# Fitting a nanobody to a bacterial cupin

The surface covered by this nanobody is a patchwork of loops and strands on a bacterial cupin domain-containing protein. It takes in both ends of the target chain and mixes hydrophobic side chains with charged ones.

Target sequence: MQDSFIKLTDFDKSAIYLTDYSGFSEWERHPAGDELVHVIEGETTLVLLNDGIESKNKLLSGEFLVVPQGVWHRFESPKGLKVLTITPPPTEHSIIKPG

Starting nanobody: QVQLVESGGGLVQAGGSLRLSCAASGFTVSLAAMAWYRQAPGKEREWVAAIYVPRGRTKYADSVKGRFTISRDNAKNTVYLQMNSLKPEDTAVYYCYVRSSDDYWGQGTQVTVSA

The predicted pose of the binder on its target:
């Protein structure tokens, strides 16, 4: 998943990334701040994990969602996704569902 | 629908080698990161190695780094774990894992390394 994101530029304490991706990502979280997730083309189900409970959020082209600081999340995009994010480093990863 | 089937385990002397295979069906192995885990008797399941998508970057647990190699063959829809310089401490049931919209584990394959 990390291999698919292209850093476009720095933005304050974050960076703007773009990726064109098909498939299912690992779990990620950004302990330093909120992340903007903005679907440019295609679709994703953005899964957020709060207190062990998964919240599945369908995002279509043109839609966005803010992932709160420290919240584990993953993309489910088997049909394809072009997404722009504003993401504060660092990023933590887990293949297995955390907690 | 998704199934993962491990094979290639067995009994081997210390210093030997084995290659494990994880054949996937109902899922295309290039769509998600896949990992090998292992569980020794009386111990918790531990992560061993992962192969990421789309470019196939790999990562390894410190205990196996330099001895084990994870790889992916997209044409055969299979992930491999090449295990070299095996030690008795590597004795465990080895599991293949992927998460698509749900978690999938293989049934496991036993690896036994004799002194």
């Amino acid at each position: 998943m990390q291999d698919s994101f292209i850093k476009l530029t720095d933005f304050d304490k974050s960076a703007i990334y773009l990726t064109d991706y098909s498939g299912f990502s690992e779990w990620e979280r950004h302990p330093a701040g909120d992340e903007l997730v903005h679907v440019i083309e295609g679709e994703t189900t953005l899964v957020l994990l709060n207190d062990g409970i998964e919240s599945k959020n369908k995002l279509l082209s043109g839609e966005f969602l803010v992932v709160p600081q420290g919240v584990w999340h993953r993309f489910e995009s088997p049909k394809g996704l072009k997404v722009l994010t504003i993401t504060p480093p660092p990023t933590e990863h887990s293949i297995i569902k955390p907690g | 629908q998704v199934q993962l089937v491990e094979s290639g385990g067995g009994l081997v002397q210390a210093g030997g080698s084995l290659r494990l295979s994880c054949a996937a069906s109902g899922f295309t192995v290039s769509l998600a990161a896949m990992a090998w885990y292992r569980q020794a008797p009386g111990k918790e399941r531990e992560w061993v190695a992962a192969i990421y998508v789309p470019r196939g970057r790999t990562k390894y647990a410190d205990s196996v780094k330099g001895r084990f190699t994870i790889s992916r063959d997209n044409a055969k829809n299979t992930v491999y774990l090449q295990m070299n310089s095996l030690k008795p401490e590597d004795t465990a049931v080895y599991y293949c894992y992927v998460r698509s919209s749900d978690d999938y584990w293989g049934q496991g394959t036993q690896v036994t390394v004799s002194a």

Residues are numbered sequentially along each chain, not by an antibody convention. At the outset, CDR1 lies against target Phe24, CDR2 reaches target Asp3 and Glu26, and CDR3 meets target Arg74 and, with the framework, target Ile95 and Ile96.

All structures and outcomes here are computed predictions, not laboratory measurements. Each candidate is built from and compared with the baseline, the best design so far.

## 1. R55E

Binder Arg55 rests against target Asp3 and hydrogen-bonds to its backbone. What does reversing the charge with R55E do?

The substitution is predicted to weaken binding. Glu55 loses both contacts and puts a negative charge near the aspartate, which probably repels it.

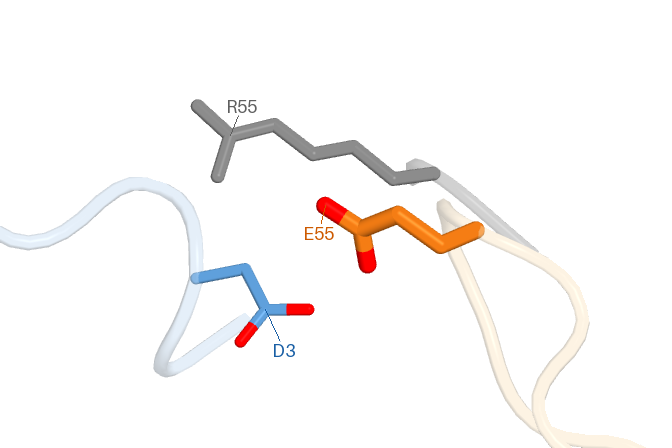
R55E beside target Asp3, with the old side chain gray, the new one orange and the target blue. Only one of the repeated predictions is pictured each time, with dashes for its possible hydrogen bonds; a bond that most other predictions lack is treated as absent in the text.

## 2. L31Y and R55G

Binder Leu31 lies against target Gly23 and Phe24, sharing a backbone hydrogen bond with the latter. What if L31Y enlarges it while R55G removes the side chain touching target Asp3?

The modelled interaction gets much weaker, with no reliable placement of the nanobody. Crowding by tyrosine or loss of the arginine contacts could be responsible.

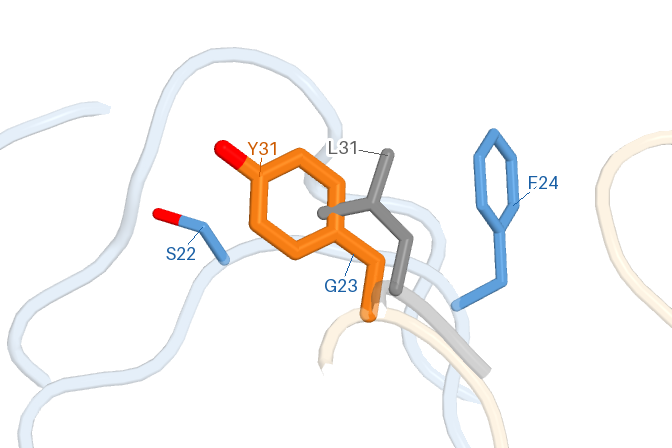
L31Y with target Ser22, Gly23 and Phe24.

## 3. L31E, R55G and S100Y

Binder Ser100 touches target Phe24, and its backbone hydrogen-bonds to target Arg74. How does S100Y fare alongside L31E, also at Phe24, and R55G, at target Asp3?

The modelled interface deteriorates sharply, leaving no dependable arrangement to inspect. Added charge and bulk may disturb packing around the phenylalanine, but this candidate cannot separate the three effects.

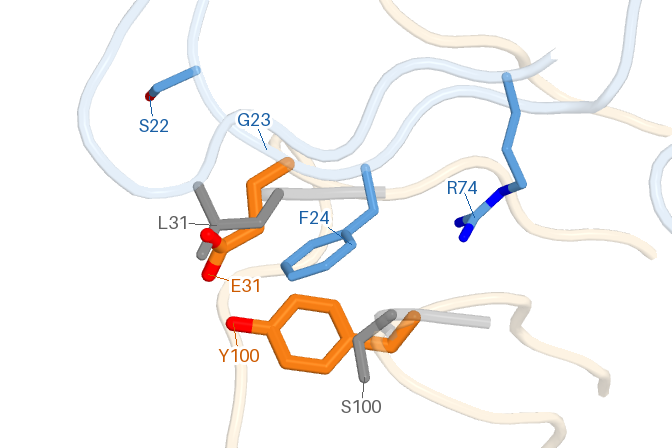
L31E and S100Y with target Ser22, Gly23, Phe24 and Arg74.

## 4. Y52E, R55N and R99I

Binder Tyr52 contacts target Glu26 and Ile95, while binder Arg99 leans on target Trp27 and Arg74 and forms a salt bridge with Glu54. What follows from Y52E and R99I, plus R55N beside target Asp3?

Predicted binding is far weaker, and no convincing complex emerges. Removing two positive charges and adding a negative one plausibly suits these acidic partners poorly.

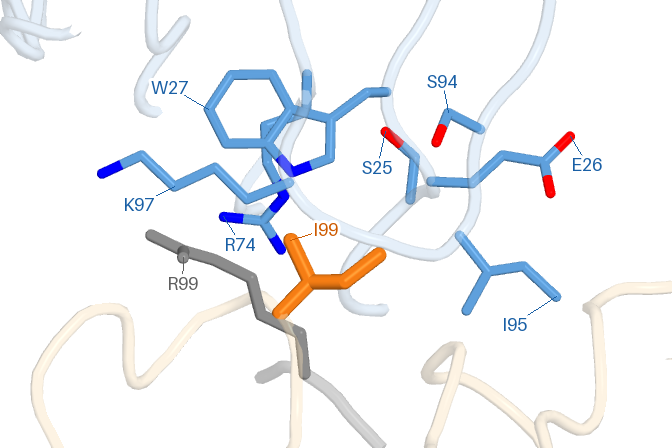
R99I amid target residues including Trp27 and Arg74.

## 5. F27Y, Y52R and R57P

Binder Phe27 touches target Phe24, binder Tyr52 spans target Glu26 and Ile95, and binder Arg57 pairs with target Asp3. Where do F27Y, Y52R and R57P lead?

The modelled interaction gets weaker. Tyr27 keeps its contact and Arg52 forms a salt bridge with target Glu26, but Pro57 gives up the bridge to Asp3. Binder Tyr97 also loses target Ile95, and binder Trp105 loses Ile96. The new ion pair apparently cannot repay these losses.

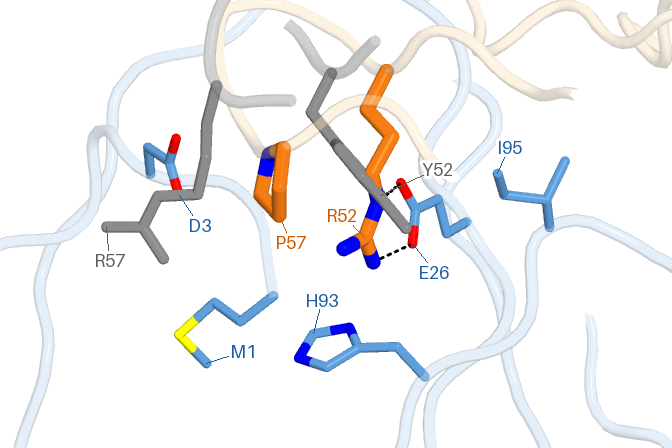
Y52R and R57P with target residues including Asp3, Glu26 and Ile95.

## 6. A35F, Y97L and R99L

Binder Ala35 touches target Ile95, and binder Tyr97 covers both Ile95 and Ile96. What happens when A35F and Y97L reshape this patch and R99L replaces the partner of target Glu54?

Together they are predicted to weaken binding greatly, and the nanobody's position becomes uncertain. Hydrophobic character alone seems no substitute for the original shapes and salt bridge.

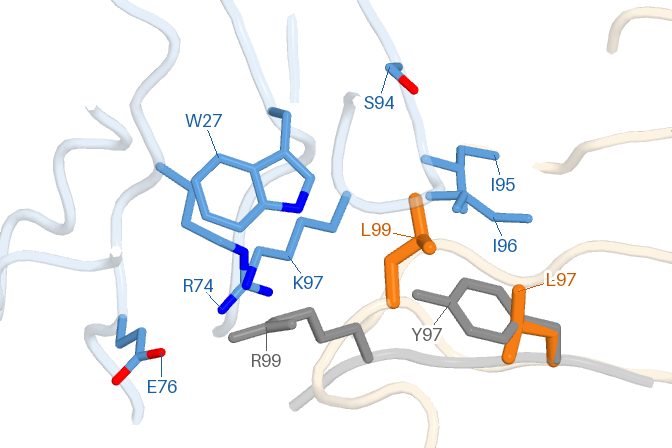
R99L and Y97L, overlaid on the baseline pose, near target Trp27, Arg74, Ile95 and Ile96.

## 7. S100Y

What does S100Y do alone, replacing the serine that meets target Phe24 and Arg74?

The modelled interface deteriorates severely, with no trustworthy docking. The site probably lacks room for a large ring, so this substitution could suffice to explain candidate 3.

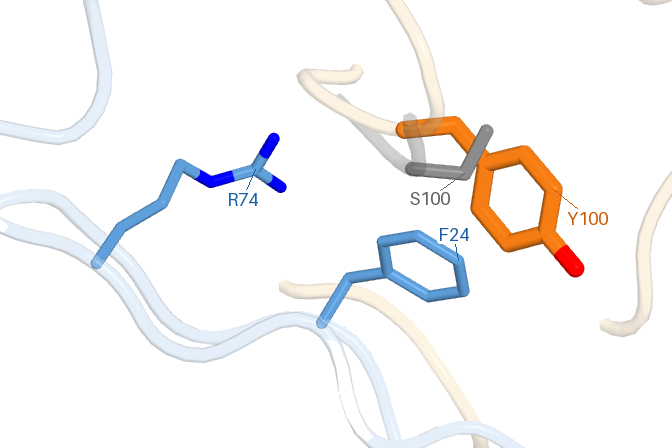
S100Y with target Phe24 and Arg74.

## 8. Y97A

Binder Tyr97 lays its ring against target Ile95 and Ile96. What comes of trimming it with Y97A?

Binding is predicted to become far weaker, and no clear bound arrangement remains. A methyl group presumably cannot cover the two isoleucines as the ring does.

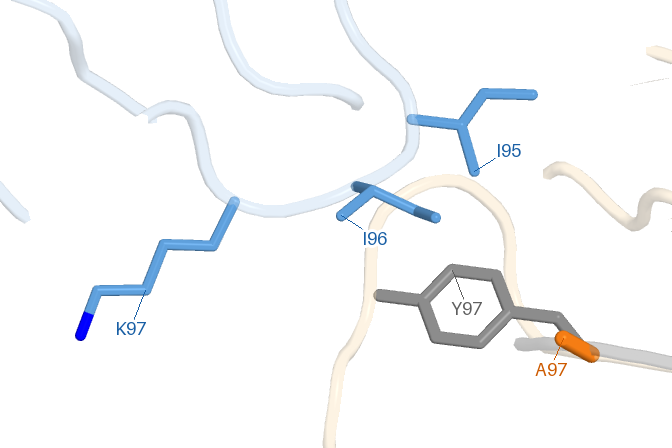
Y97A, overlaid on the baseline pose, with target Ile95, Ile96 and Lys97.

## 9. L31Y and Y52M

Suppose L31Y replaces the leucine on target Gly23 and Phe24, and Y52M the ring on target Glu26 and Ile95. How does the complex respond?

The modelled interaction weakens greatly, and its geometry is unresolved. Both candidates carrying Tyr31 fare badly, which casts suspicion on it, although neither tests it alone.

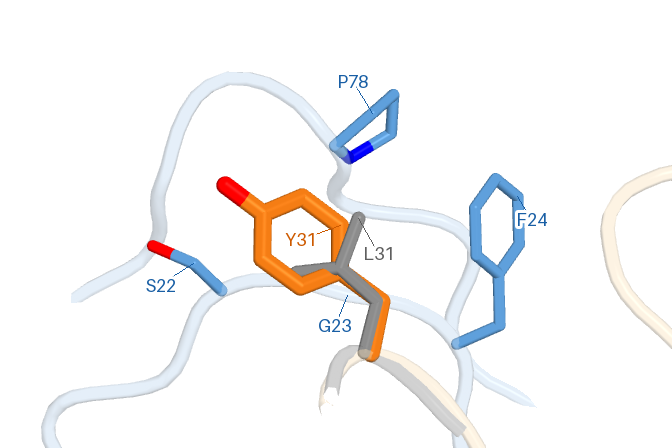
L31Y with target Ser22, Gly23, Phe24 and Pro78.

## 10. Y97M

Y97M offers target Ile95 and Ile96 a flexible hydrophobic chain in place of the tyrosine ring. What is the effect?

This substitution is predicted to weaken binding drastically, leaving no credible pose. Taken with the alanine result, it suggests that the site needs tyrosine's broad shape, its hydroxyl, or both.

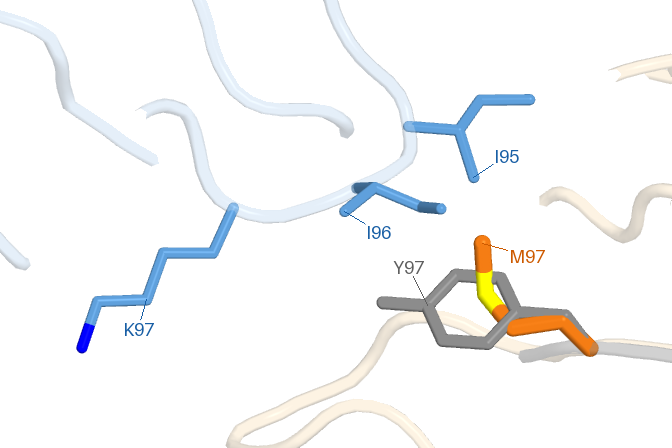
Y97M, overlaid on the baseline pose, with target Ile95, Ile96 and Lys97.

## 11. S100N and S101Y

Binder Ser100 meets target Phe24 and Arg74, while binder Ser101 only grazes target Phe24, Lys56 and Glu76. What do S100N and S101Y bring?

The modelled interface improves, and this candidate becomes the baseline. Asn100 preserves the serine's contacts, and Tyr101 settles against target Phe24 and Glu76. The backbones of binder Arg55 and Gly56 gain hydrogen bonds to target Asp3, while binder Arg57 loses its salt bridge. The added aromatic packing is a plausible contributor, though the substitutions are not tested separately.

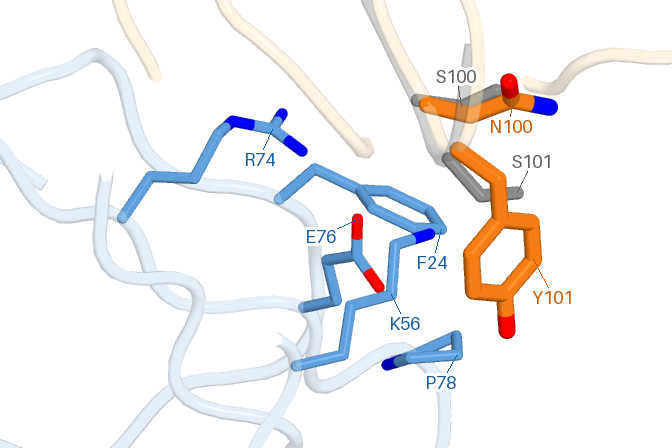
S100N and S101Y with target residues including Phe24, Arg74 and Glu76.

## 12. Y101H

Binder Tyr101 now rests on target Phe24 and Glu76. How does another ring, through Y101H, compare?

The modelled interaction gets far weaker, with no reliable pose. Smaller, more polar histidine may suit this spot poorly. Lost packing is unlikely to be the whole explanation, since the starting design docks with serine here.

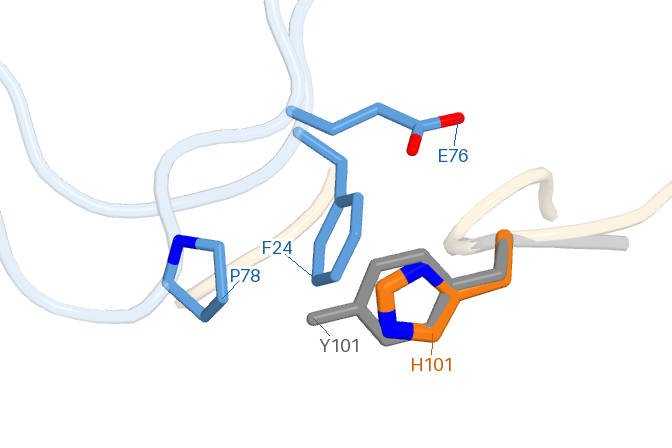
Y101H with target Phe24, Glu76 and Pro78.

## 13. T28D

Binder Thr28, in CDR1, has no lasting contact with the target. Does T28D matter?

It is predicted to strengthen binding and joins the baseline. Asp28 has no lasting contact either, so the contacts do not explain the gain.

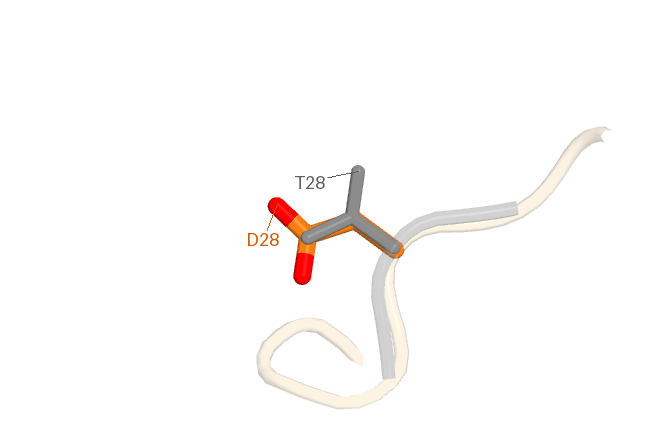
T28D, with no target residue near enough to draw.

## 14. L31E, P54I and N100G

In this baseline, binder Leu31 lies on target Gly23, binder Pro54 on target Asp3 and Ser4, and binder Asn100 on target Phe24. What results from L31E, P54I and N100G?

The modelled interface deteriorates markedly. Glu31 and Gly100 keep their backbone hydrogen bonds but lose their packing, and Ile54 meets target Tyr21 instead. Binder Arg55 and Arg57 each lose a hydrogen bond to target Asp3. New contacts from binder Ala33 and Ala50 apparently fail to compensate.

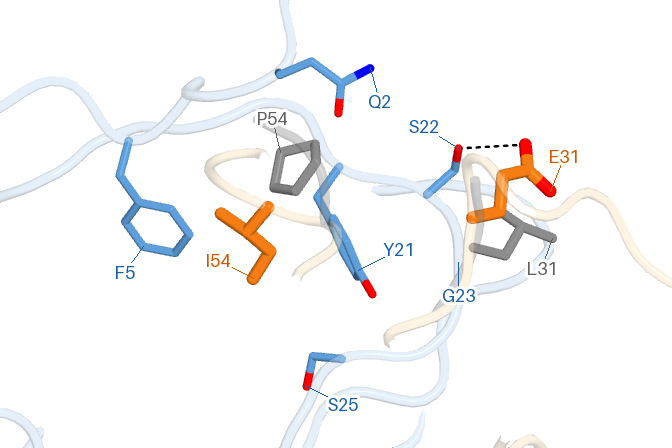
P54I and L31E, with the old binder overlaid on the new pose, near target Tyr21, Ser22 and Gly23.

## 15. A33I, R57Q and N100D

Binder Ala33 just brushes target Phe24 and Ile95, binder Arg57 contacts target Asp3, and binder Asn100 meets target Phe24 and Arg74. How do A33I, R57Q and N100D fare?

The modelled interaction gets stronger, and all three carry forward. Ile33 reaches target Glu26 and Ile95, while Gln57 and Asp100 retain their predecessors' contacts. Binder Ala32 gains target Phe24, binder Trp47 gains target Ile95, and binder Tyr52 trades Ile95 for a hydrogen bond to target Glu26. Isoleucine may fill spare space, and aspartate may complement the charge of target Arg74, but neither effect is isolated.

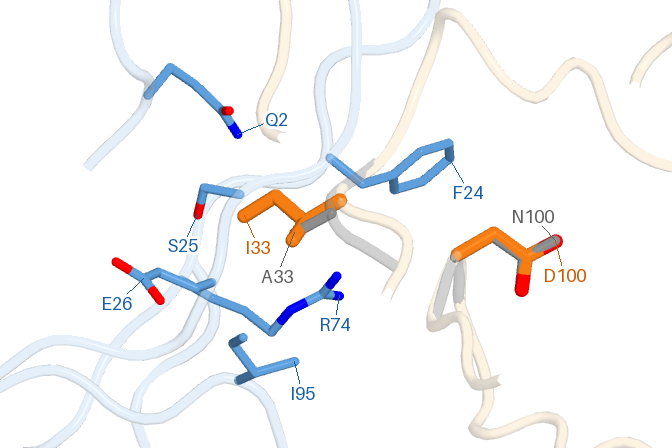
N100D and A33I with target residues including Phe24, Glu26, Arg74 and Ile95.

## 16. I33T and R55G

Binder Ile33 touches target Glu26 and Ile95, and binder Arg55 holds target Asp3. What changes with I33T and R55G?

The pair is predicted to weaken binding. Thr33 keeps only target Ile95, and Gly55 merely skims target Gln2. Binder Tyr52 returns to Ile95 and drops its hydrogen bond, while binder Gly56 and Gln57 lose theirs to Asp3. Glycine's flexibility may loosen CDR2, and threonine may fill its space less well.

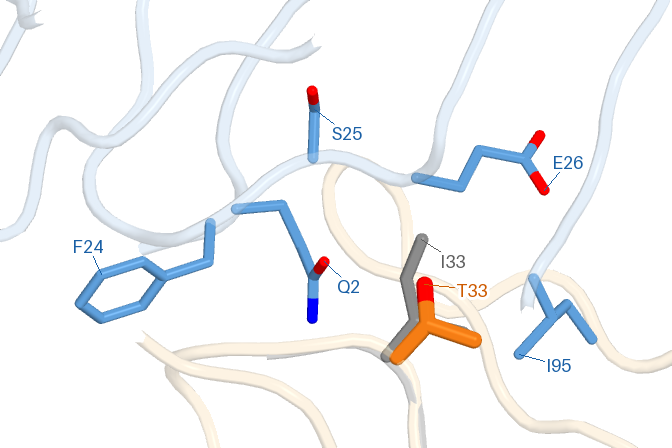
I33T with target residues including Phe24, Glu26 and Ile95.

## 17. I33R, Y97F and D100N

I33R puts a charge where isoleucine meets target Glu26 and Ile95, Y97F removes the hydroxyl from the ring on target Ile95 and Ile96, and D100N restores asparagine beside target Phe24 and Arg74. What is their combined effect?

The modelled interface deteriorates steeply, with no dependable placement. Earlier baselines tolerate Asn100, so a bulky charge at position 33 or the missing hydroxyl is the likelier cause.

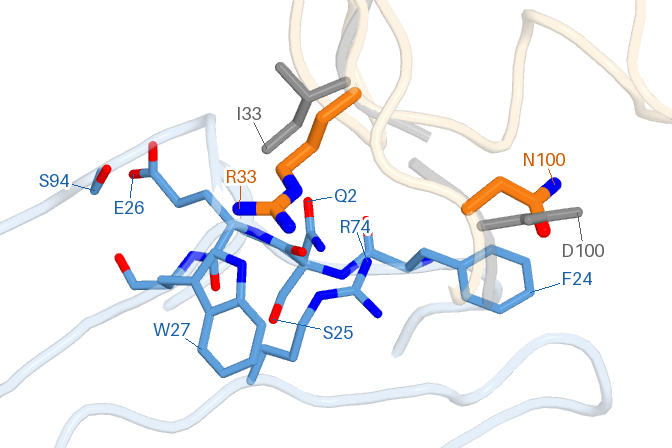
I33R and D100N, overlaid on the baseline pose, near target Phe24, Glu26 and Arg74.

## What the target asks of a binder

Candidate 15 is the best overall. It carries T28D, A33I, R57Q, S100D and S101Y, has a confidently modelled interface, and is predicted to bind far more strongly than the starting nanobody.

Its sequence: QVQLVESGGGLVQAGGSLRLSCAASGFDVSLAIMAWYRQAPGKEREWVAAIYVPRGQTKYADSVKGRFTISRDNAKNTVYLQMNSLKPEDTAVYYCYVRDYDDYWGQGTQVTVSA

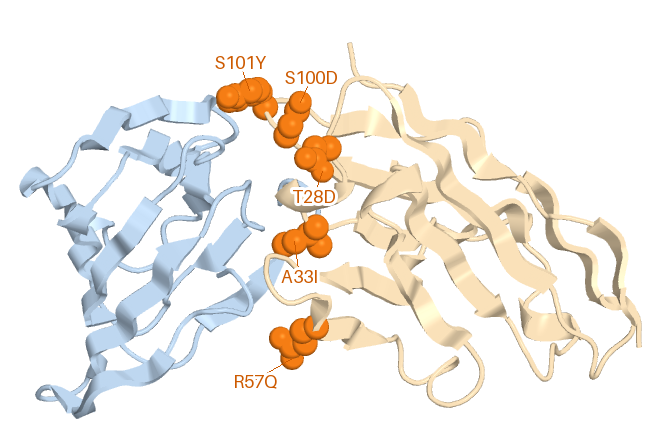
The whole final complex, with the target pale blue, the binder pale orange and the changed side chains as orange spheres.

Around target Ile95 and Ile96, the predictions favor a hydrophobic cover built from binder Tyr97, Ile33, Ala35, Tyr37, Trp47 and Trp105. Around the target's Phe24 loop, they favor binder Phe27, Leu31 and Tyr101, with a compact polar residue at 100. Target Asp3 is best met by backbone hydrogen bonds from CDR2, with binder Arg55 retained. The favored designs also keep binder Tyr52 at target Glu26 and binder Arg99 at target Glu54, and binder Asp28 helps for reasons unknown.

Single substitutions in the binder argue against glutamate at 55, alanine or methionine at 97, tyrosine at 100 and histidine at 101. The predictions also disfavor glycine at 55 and replacements of Leu31, Tyr52 or Arg99, though that evidence comes only from combined substitutions.